The target was Immunity protein 50 from Pseudomonas.

Target sequence: MQFRDFVFGHIEVEVEGRAYDLHNFYAASAINYVALERTLTLRFTRHPEDWVPPEEARQITVTFHEVSYFRAEGRDPDLAEDDCVLHAIGTVEPDAETESFYLSDNIPADQHLVVCFASGLTLRIQAEEARCEIDF

Starting binder sequence: SLRDRLERFIDILERIAIRKFGDDYLDYFPDLEDLPEIKDAIVDSNSEDAYDELEEIAEDIEDEIPGIDLESNVDLLRQ

All structures and outcomes described here were computed from predicted models of the interface, and none was measured.

The I16L/I65M mutant's predicted affinity for the target stayed about level with that of the starting design. In the binder's first helix, I16 had rested on target F25, and leucine extended that contact to W51 and P53. Methionine at loop position 65 lay against target W51, as isoleucine had. Both swaps kept hydrophobic side chains on a hydrophobic surface, the wider contact brought no evident gain, and neither was kept.

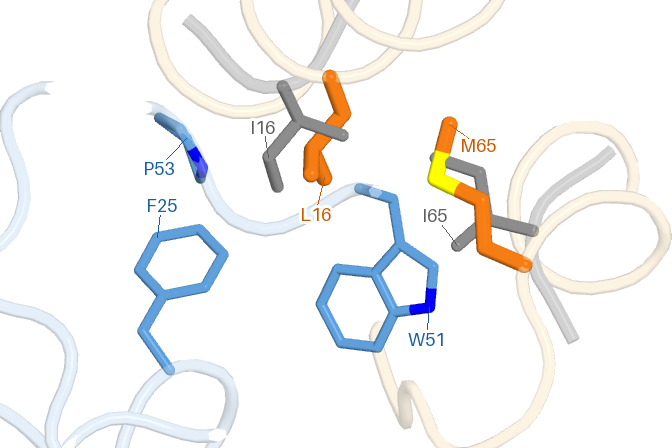
I16L and I65M beside target F25, W51 and P53, with old side chains in gray, new ones in orange and target residues in blue. In every panel, a dashed line is a polar contact in that particular model; some don't hold up in repeat predictions, and the text doesn't count them.

Introduced into the starting binder, R19T was a large improvement for predicted binding. The arginine, also in the first helix, had lain along target residues W51 to P54 and hydrogen-bonded to the backbone of D50 and V52. Threonine gave up those bonds but still touched W51, P53 and P54, while the backbone of binder S1 gained a hydrogen bond to target D105. A small polar residue may have suited this target loop better than a long charged one. This mutant became the best design so far.

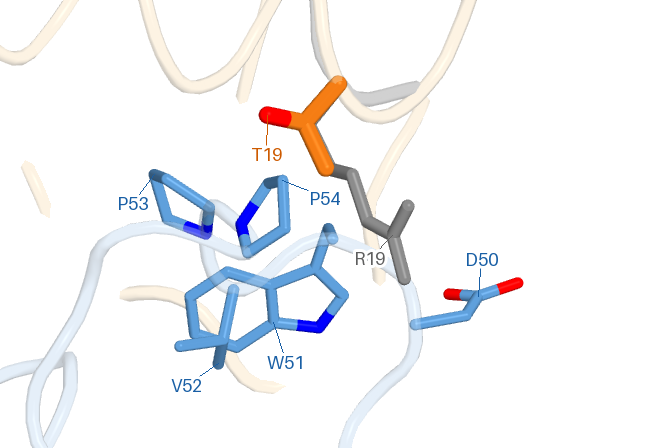
R19T against the target loop from D50 to P54.

With S1N and T19R in place, the binder was predicted to fall far short of the best design so far. Asparagine preserved the backbone hydrogen bond to target D105. Arginine recovered its bonds to the backbone of target D50 and V52, but binder K20 lost contact with target W51. Since T19R undid a swap that had helped on its own, it was the likelier cause, and threonine stayed.

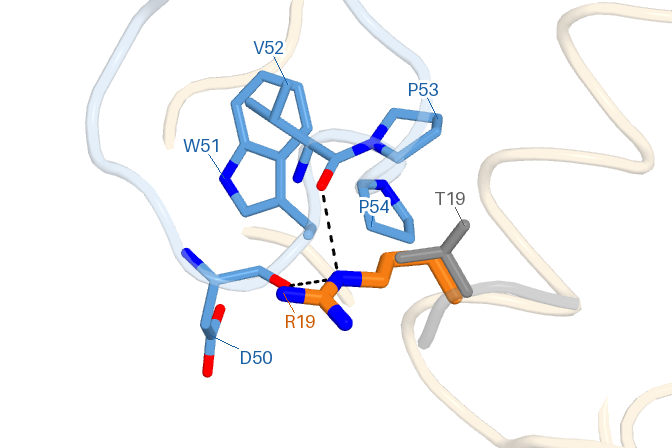
T19R with target D50, W51, V52, P53 and P54.

What D69L and S72Y did together was reduce predicted binding. Binder D69 had hydrogen-bonded to target H23 and, through its backbone, to N24, whereas leucine only grazed them. Tyrosine, in the fourth helix, reached well beyond the serine to meet target I11, H23 and H87 and bond to the H87 backbone. These additions apparently did not repay the polar contacts lost, although neither swap was tried alone.

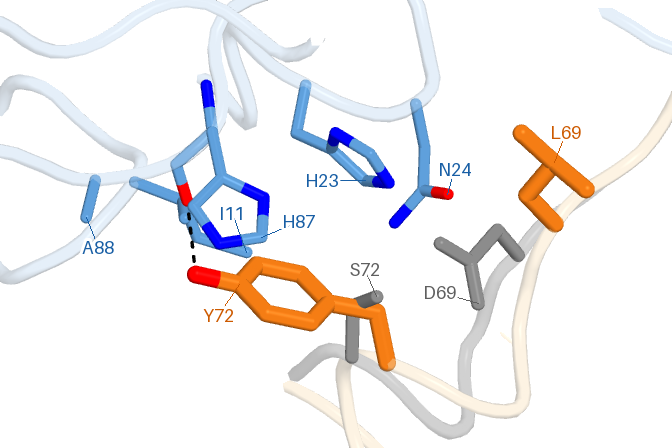
D69L and S72Y near target I11, H23, N24 and H87.

Set against the best design so far, R8K was about equivalent in modelled binding. Binder R8 had formed salt bridges with E12 and E14 on a target strand. Lysine, shorter and with a more compact charged group, held only the bridge to E14, along with the contact with target A19. Keeping a positive charge there may have been enough, but the swap was not carried forward.

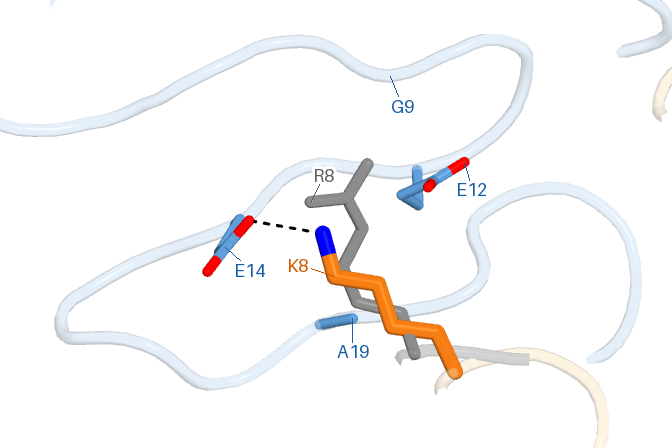
R8K facing target E12, E14 and A19.

The I12Q mutant's expected affinity was essentially maintained. Glutamine leaned on the ring of target F25 as isoleucine had, which suggested that this contact did not require a strictly hydrophobic partner. The best design so far was unchanged.

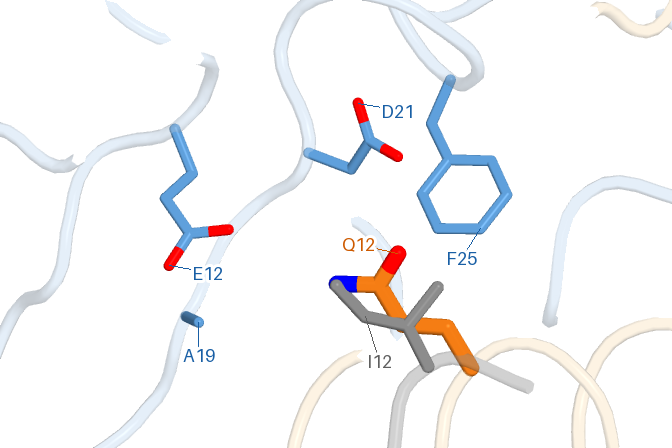
I12Q among target E12, A19, D21 and F25.

Brought in together, L2H and R15I were an improvement for predicted binding. Binder L2 had only brushed target D105, and histidine made no lasting contact. Binder R15 had formed salt bridges with target E55 and E56 while sitting near the like charge of target R18. Isoleucine shed both attraction and repulsion and kept the contact with target P53, and neighbouring binder I16 now reached target W51. Nonpolar packing may have suited this patch, but the gain could not be assigned to either swap. Both joined R19T in the best design so far.

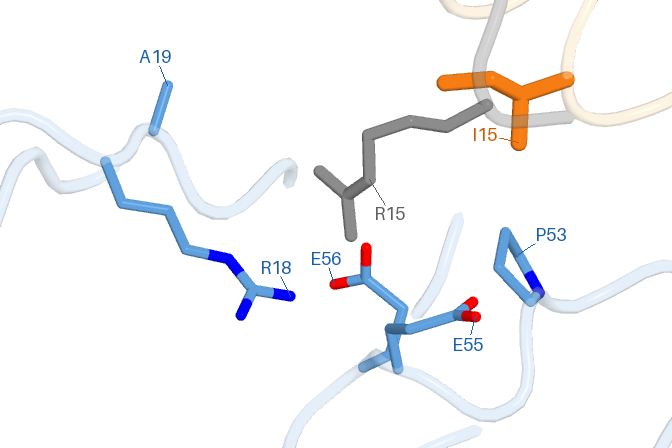
R15I with target R18, P53, E55 and E56.

Carrying T19V, the binder underperformed the best design so far by a wide margin in the predictions. Threonine had touched target W51, and valine touched both W51 and P53, so the contacts did not explain the loss. The two side chains have nearly the same shape, with a methyl in valine where threonine has a hydroxyl. That pointed to a role for the hydroxyl, although it made no visible hydrogen bond to the target.

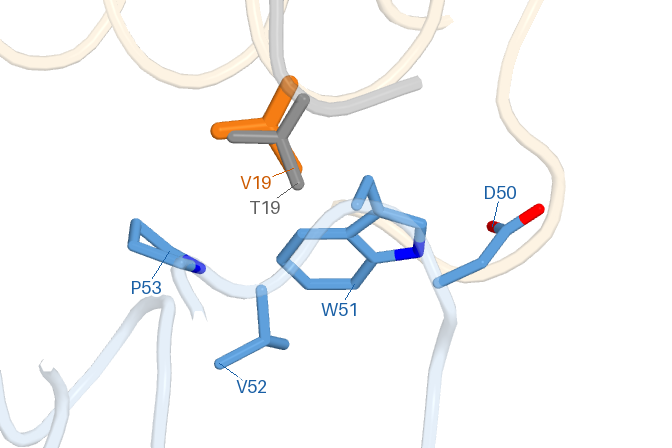
T19V beside target D50, W51, V52 and P53.

The joint effect of I12V and N73R was to cut predicted binding sharply. Binder I12 had sat against target D21 and F25, which valine scarcely reached in this mutant. In the fourth helix, arginine replaced a loosely engaged asparagine, meeting target I11 and forming a salt bridge with D21. The new bridge did not rescue the pair, perhaps because so long a side chain was hard to accommodate there. The mutant was set aside.

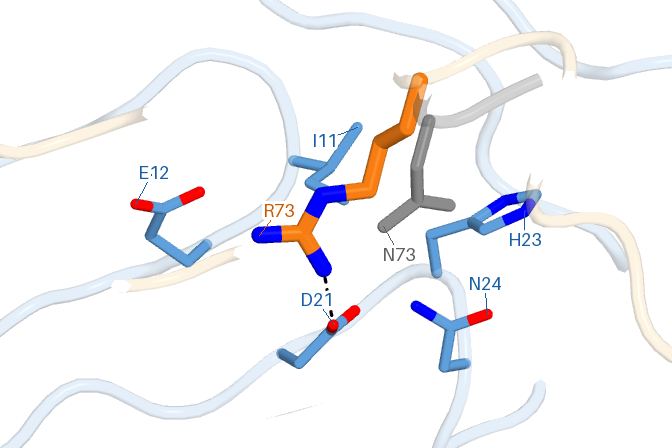
N73R near target I11, D21, H23 and N24.

Compared with the best design so far, the R5Q/L70S mutant was predicted to bind far more weakly. Glutamine kept binder R5's hydrogen bond and packing with target H10 and added I11, but lost the salt bridge to D105. Serine gave up binder L70's faint contact with target N24. Along the first helix, binder I15 and I16 also came away from target P53 and F25, respectively. The missing charge was a plausible cause, though removing the leucine may also have unsettled the binder's fold.

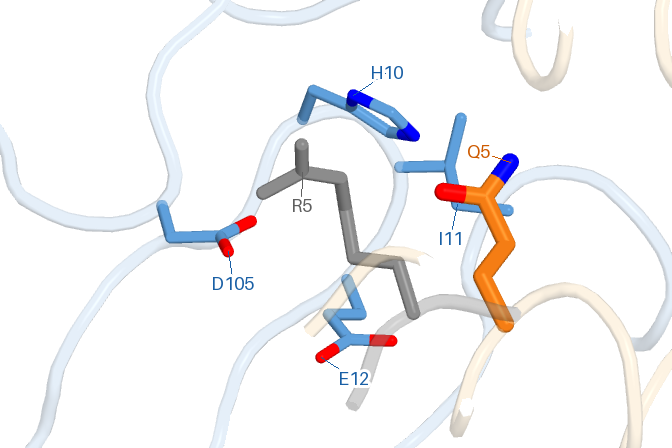
R5Q with target H10, I11, E12 and D105.

The I12R mutant's computed affinity held roughly steady. Arginine traded isoleucine's contact with target F25 for salt bridges to target E12 and D21. Binder position 12 lay within reach of both an aromatic ring and acidic groups, and one kind of interaction seemed to compensate for the other. The swap was not adopted.

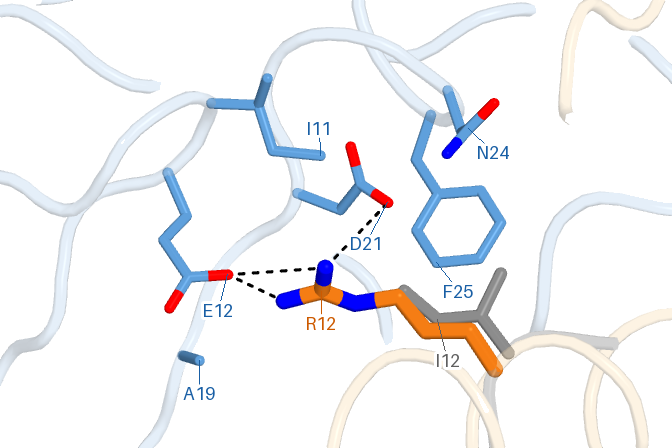
I12R among target E12, D21, N24 and F25.

In this binder, R5E combined with I12L was a setback for predicted binding. Glutamate still touched and hydrogen-bonded to target H10, but it put a negative charge beside target D105, where arginine had made a salt bridge. Leucine kept the contact with target F25 and lost that with D21. Because position 12 had tolerated more drastic swaps, the charge reversal was the more probable cause.

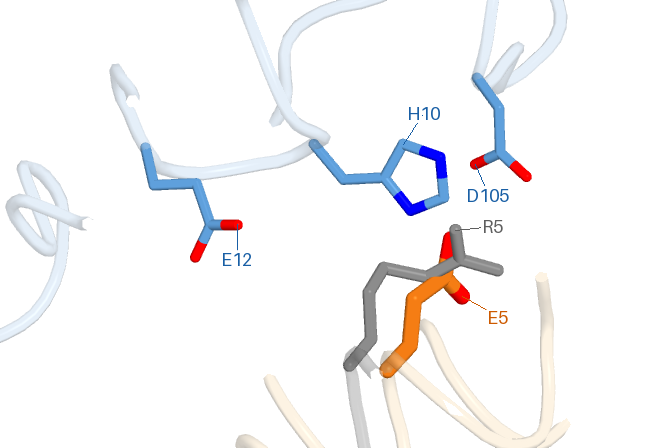
R5E beside target H10, E12 and D105.

With H2L and I12V in place, the binder was predicted to outperform the best design so far. Position 2 returned to its original leucine, and neither residue there engaged the target steadily. Valine stayed on target F25 and touched N24 in place of D21. The smaller side chain may have fitted better, though leucine could also have helped by favoring the helix. Both swaps were carried forward, and the result cast suspicion on N73R in the earlier mutant containing I12V.

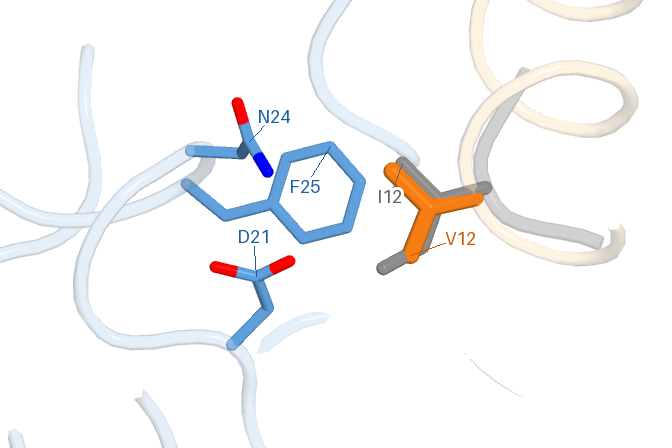
I12V against target D21, N24 and F25.

What S1R and R5L did was lower expected binding greatly. Arginine at the binder's first position lost serine's backbone hydrogen bond to target D105. Leucine at position 5 still lay on target H10 but could form no salt bridge. Target D105 was thus left without its polar partners, the likely reason for the decline, and neither swap was kept.

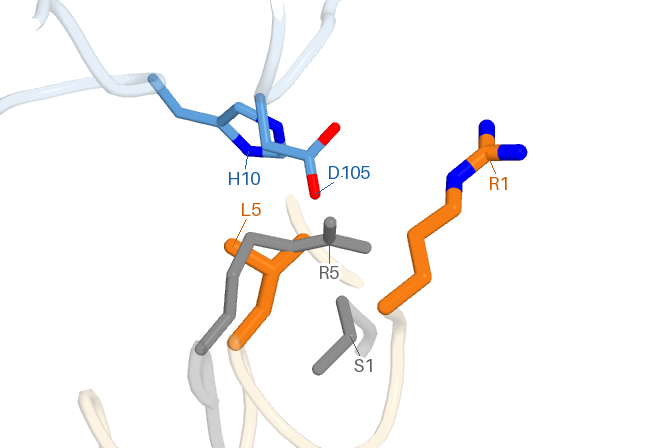
S1R and R5L near target H10 and D105.

Next to the best design so far, the V12H/I15E mutant was much weaker in predicted binding. Histidine retained valine's contact with target F25 and exchanged that with N24 for packing and a hydrogen bond with D21. Glutamate lost isoleucine's contact with target P53 and brought a negative charge close to target E56. Binder S72 also lost its hydrogen bond to target H23. Repulsion from position 15 offered the simplest explanation, although a cost from histidine could not be excluded.

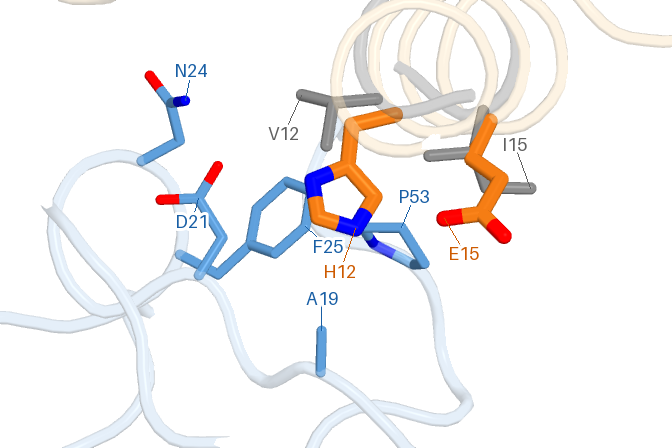
V12H and I15E with target D21, N24, F25 and P53.

The I15R/Q79R mutant's predicted affinity was about unchanged. Arginine at binder position 15 kept the contact with target P53 and regained salt bridges to E55 and E56, again near target R18. At the binder's C terminus, R79 reached target L103, where glutamine had found no steady partner. Either the swaps offset each other or arginine at position 15 cost little in this setting. Neither was retained.

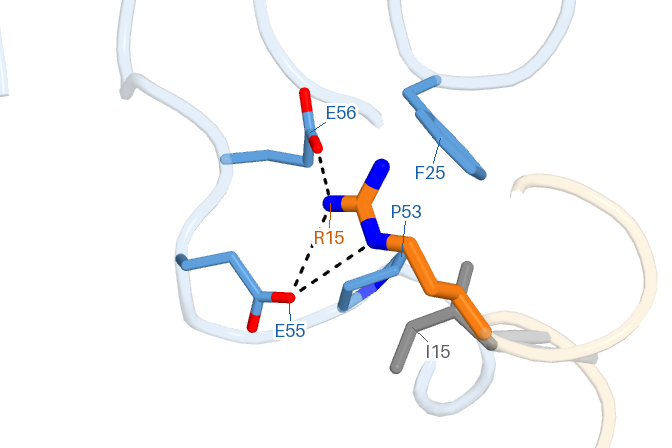
I15R beside target F25, P53, E55 and E56.

The best design overall carried I12V, R15I and R19T, and was predicted to bind far better than the start, with a confidently modelled interface.

Final binder sequence: SLRDRLERFIDVLEIIAITKFGDDYLDYFPDLEDLPEIKDAIVDSNSEDAYDELEEIAEDIEDEIPGIDLESNVDLLRQ

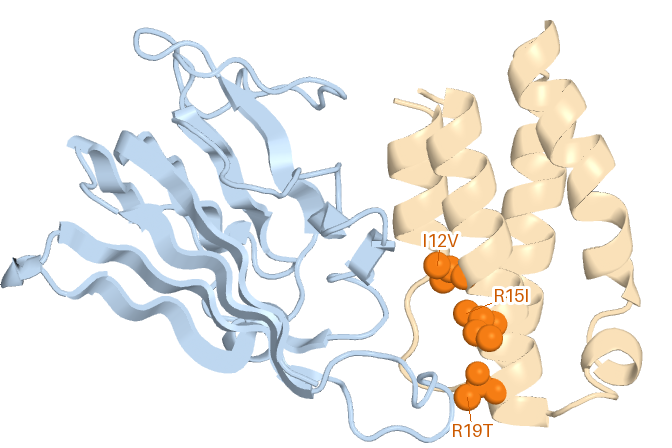
The whole final complex, with the target in pale blue, the binder in pale orange and the side chains that differ from the start as orange spheres.

The predictions favored a binder whose first helix offered positive charge near its beginning and compact side chains farther along. Arginine at position 5 paired with target D105 and lay on H10, supported by the backbone bond from binder S1. Every mutant that replaced it fared worse, though each carried a second swap. Position 8, facing target E12 and E14, accepted arginine or lysine. Position 12, on target F25, tolerated varied chemistry, with valine in the best design. Binder I15 covered target P53, while binder I16, T19, K20, I65 and I68 gathered around target W51, with K20 also bridging to target D50. The clearest preference was for small, polar threonine at position 19, which far surpassed both arginine and valine. Elsewhere, polar binder residues D69 and S72 held target H23, and hydrophobic L76 rested on target A88 and L103.

On the less certain evidence of paired swaps, the predictions disfavored acidic residues at binder positions 5 and 15, arginine at 73, and bulkier, more hydrophobic residues at 69 and 72 together. Extra salt bridges or hydrogen bonds did not reliably improve predicted binding, which appeared to depend more on matching the size and polarity of each side chain to its site.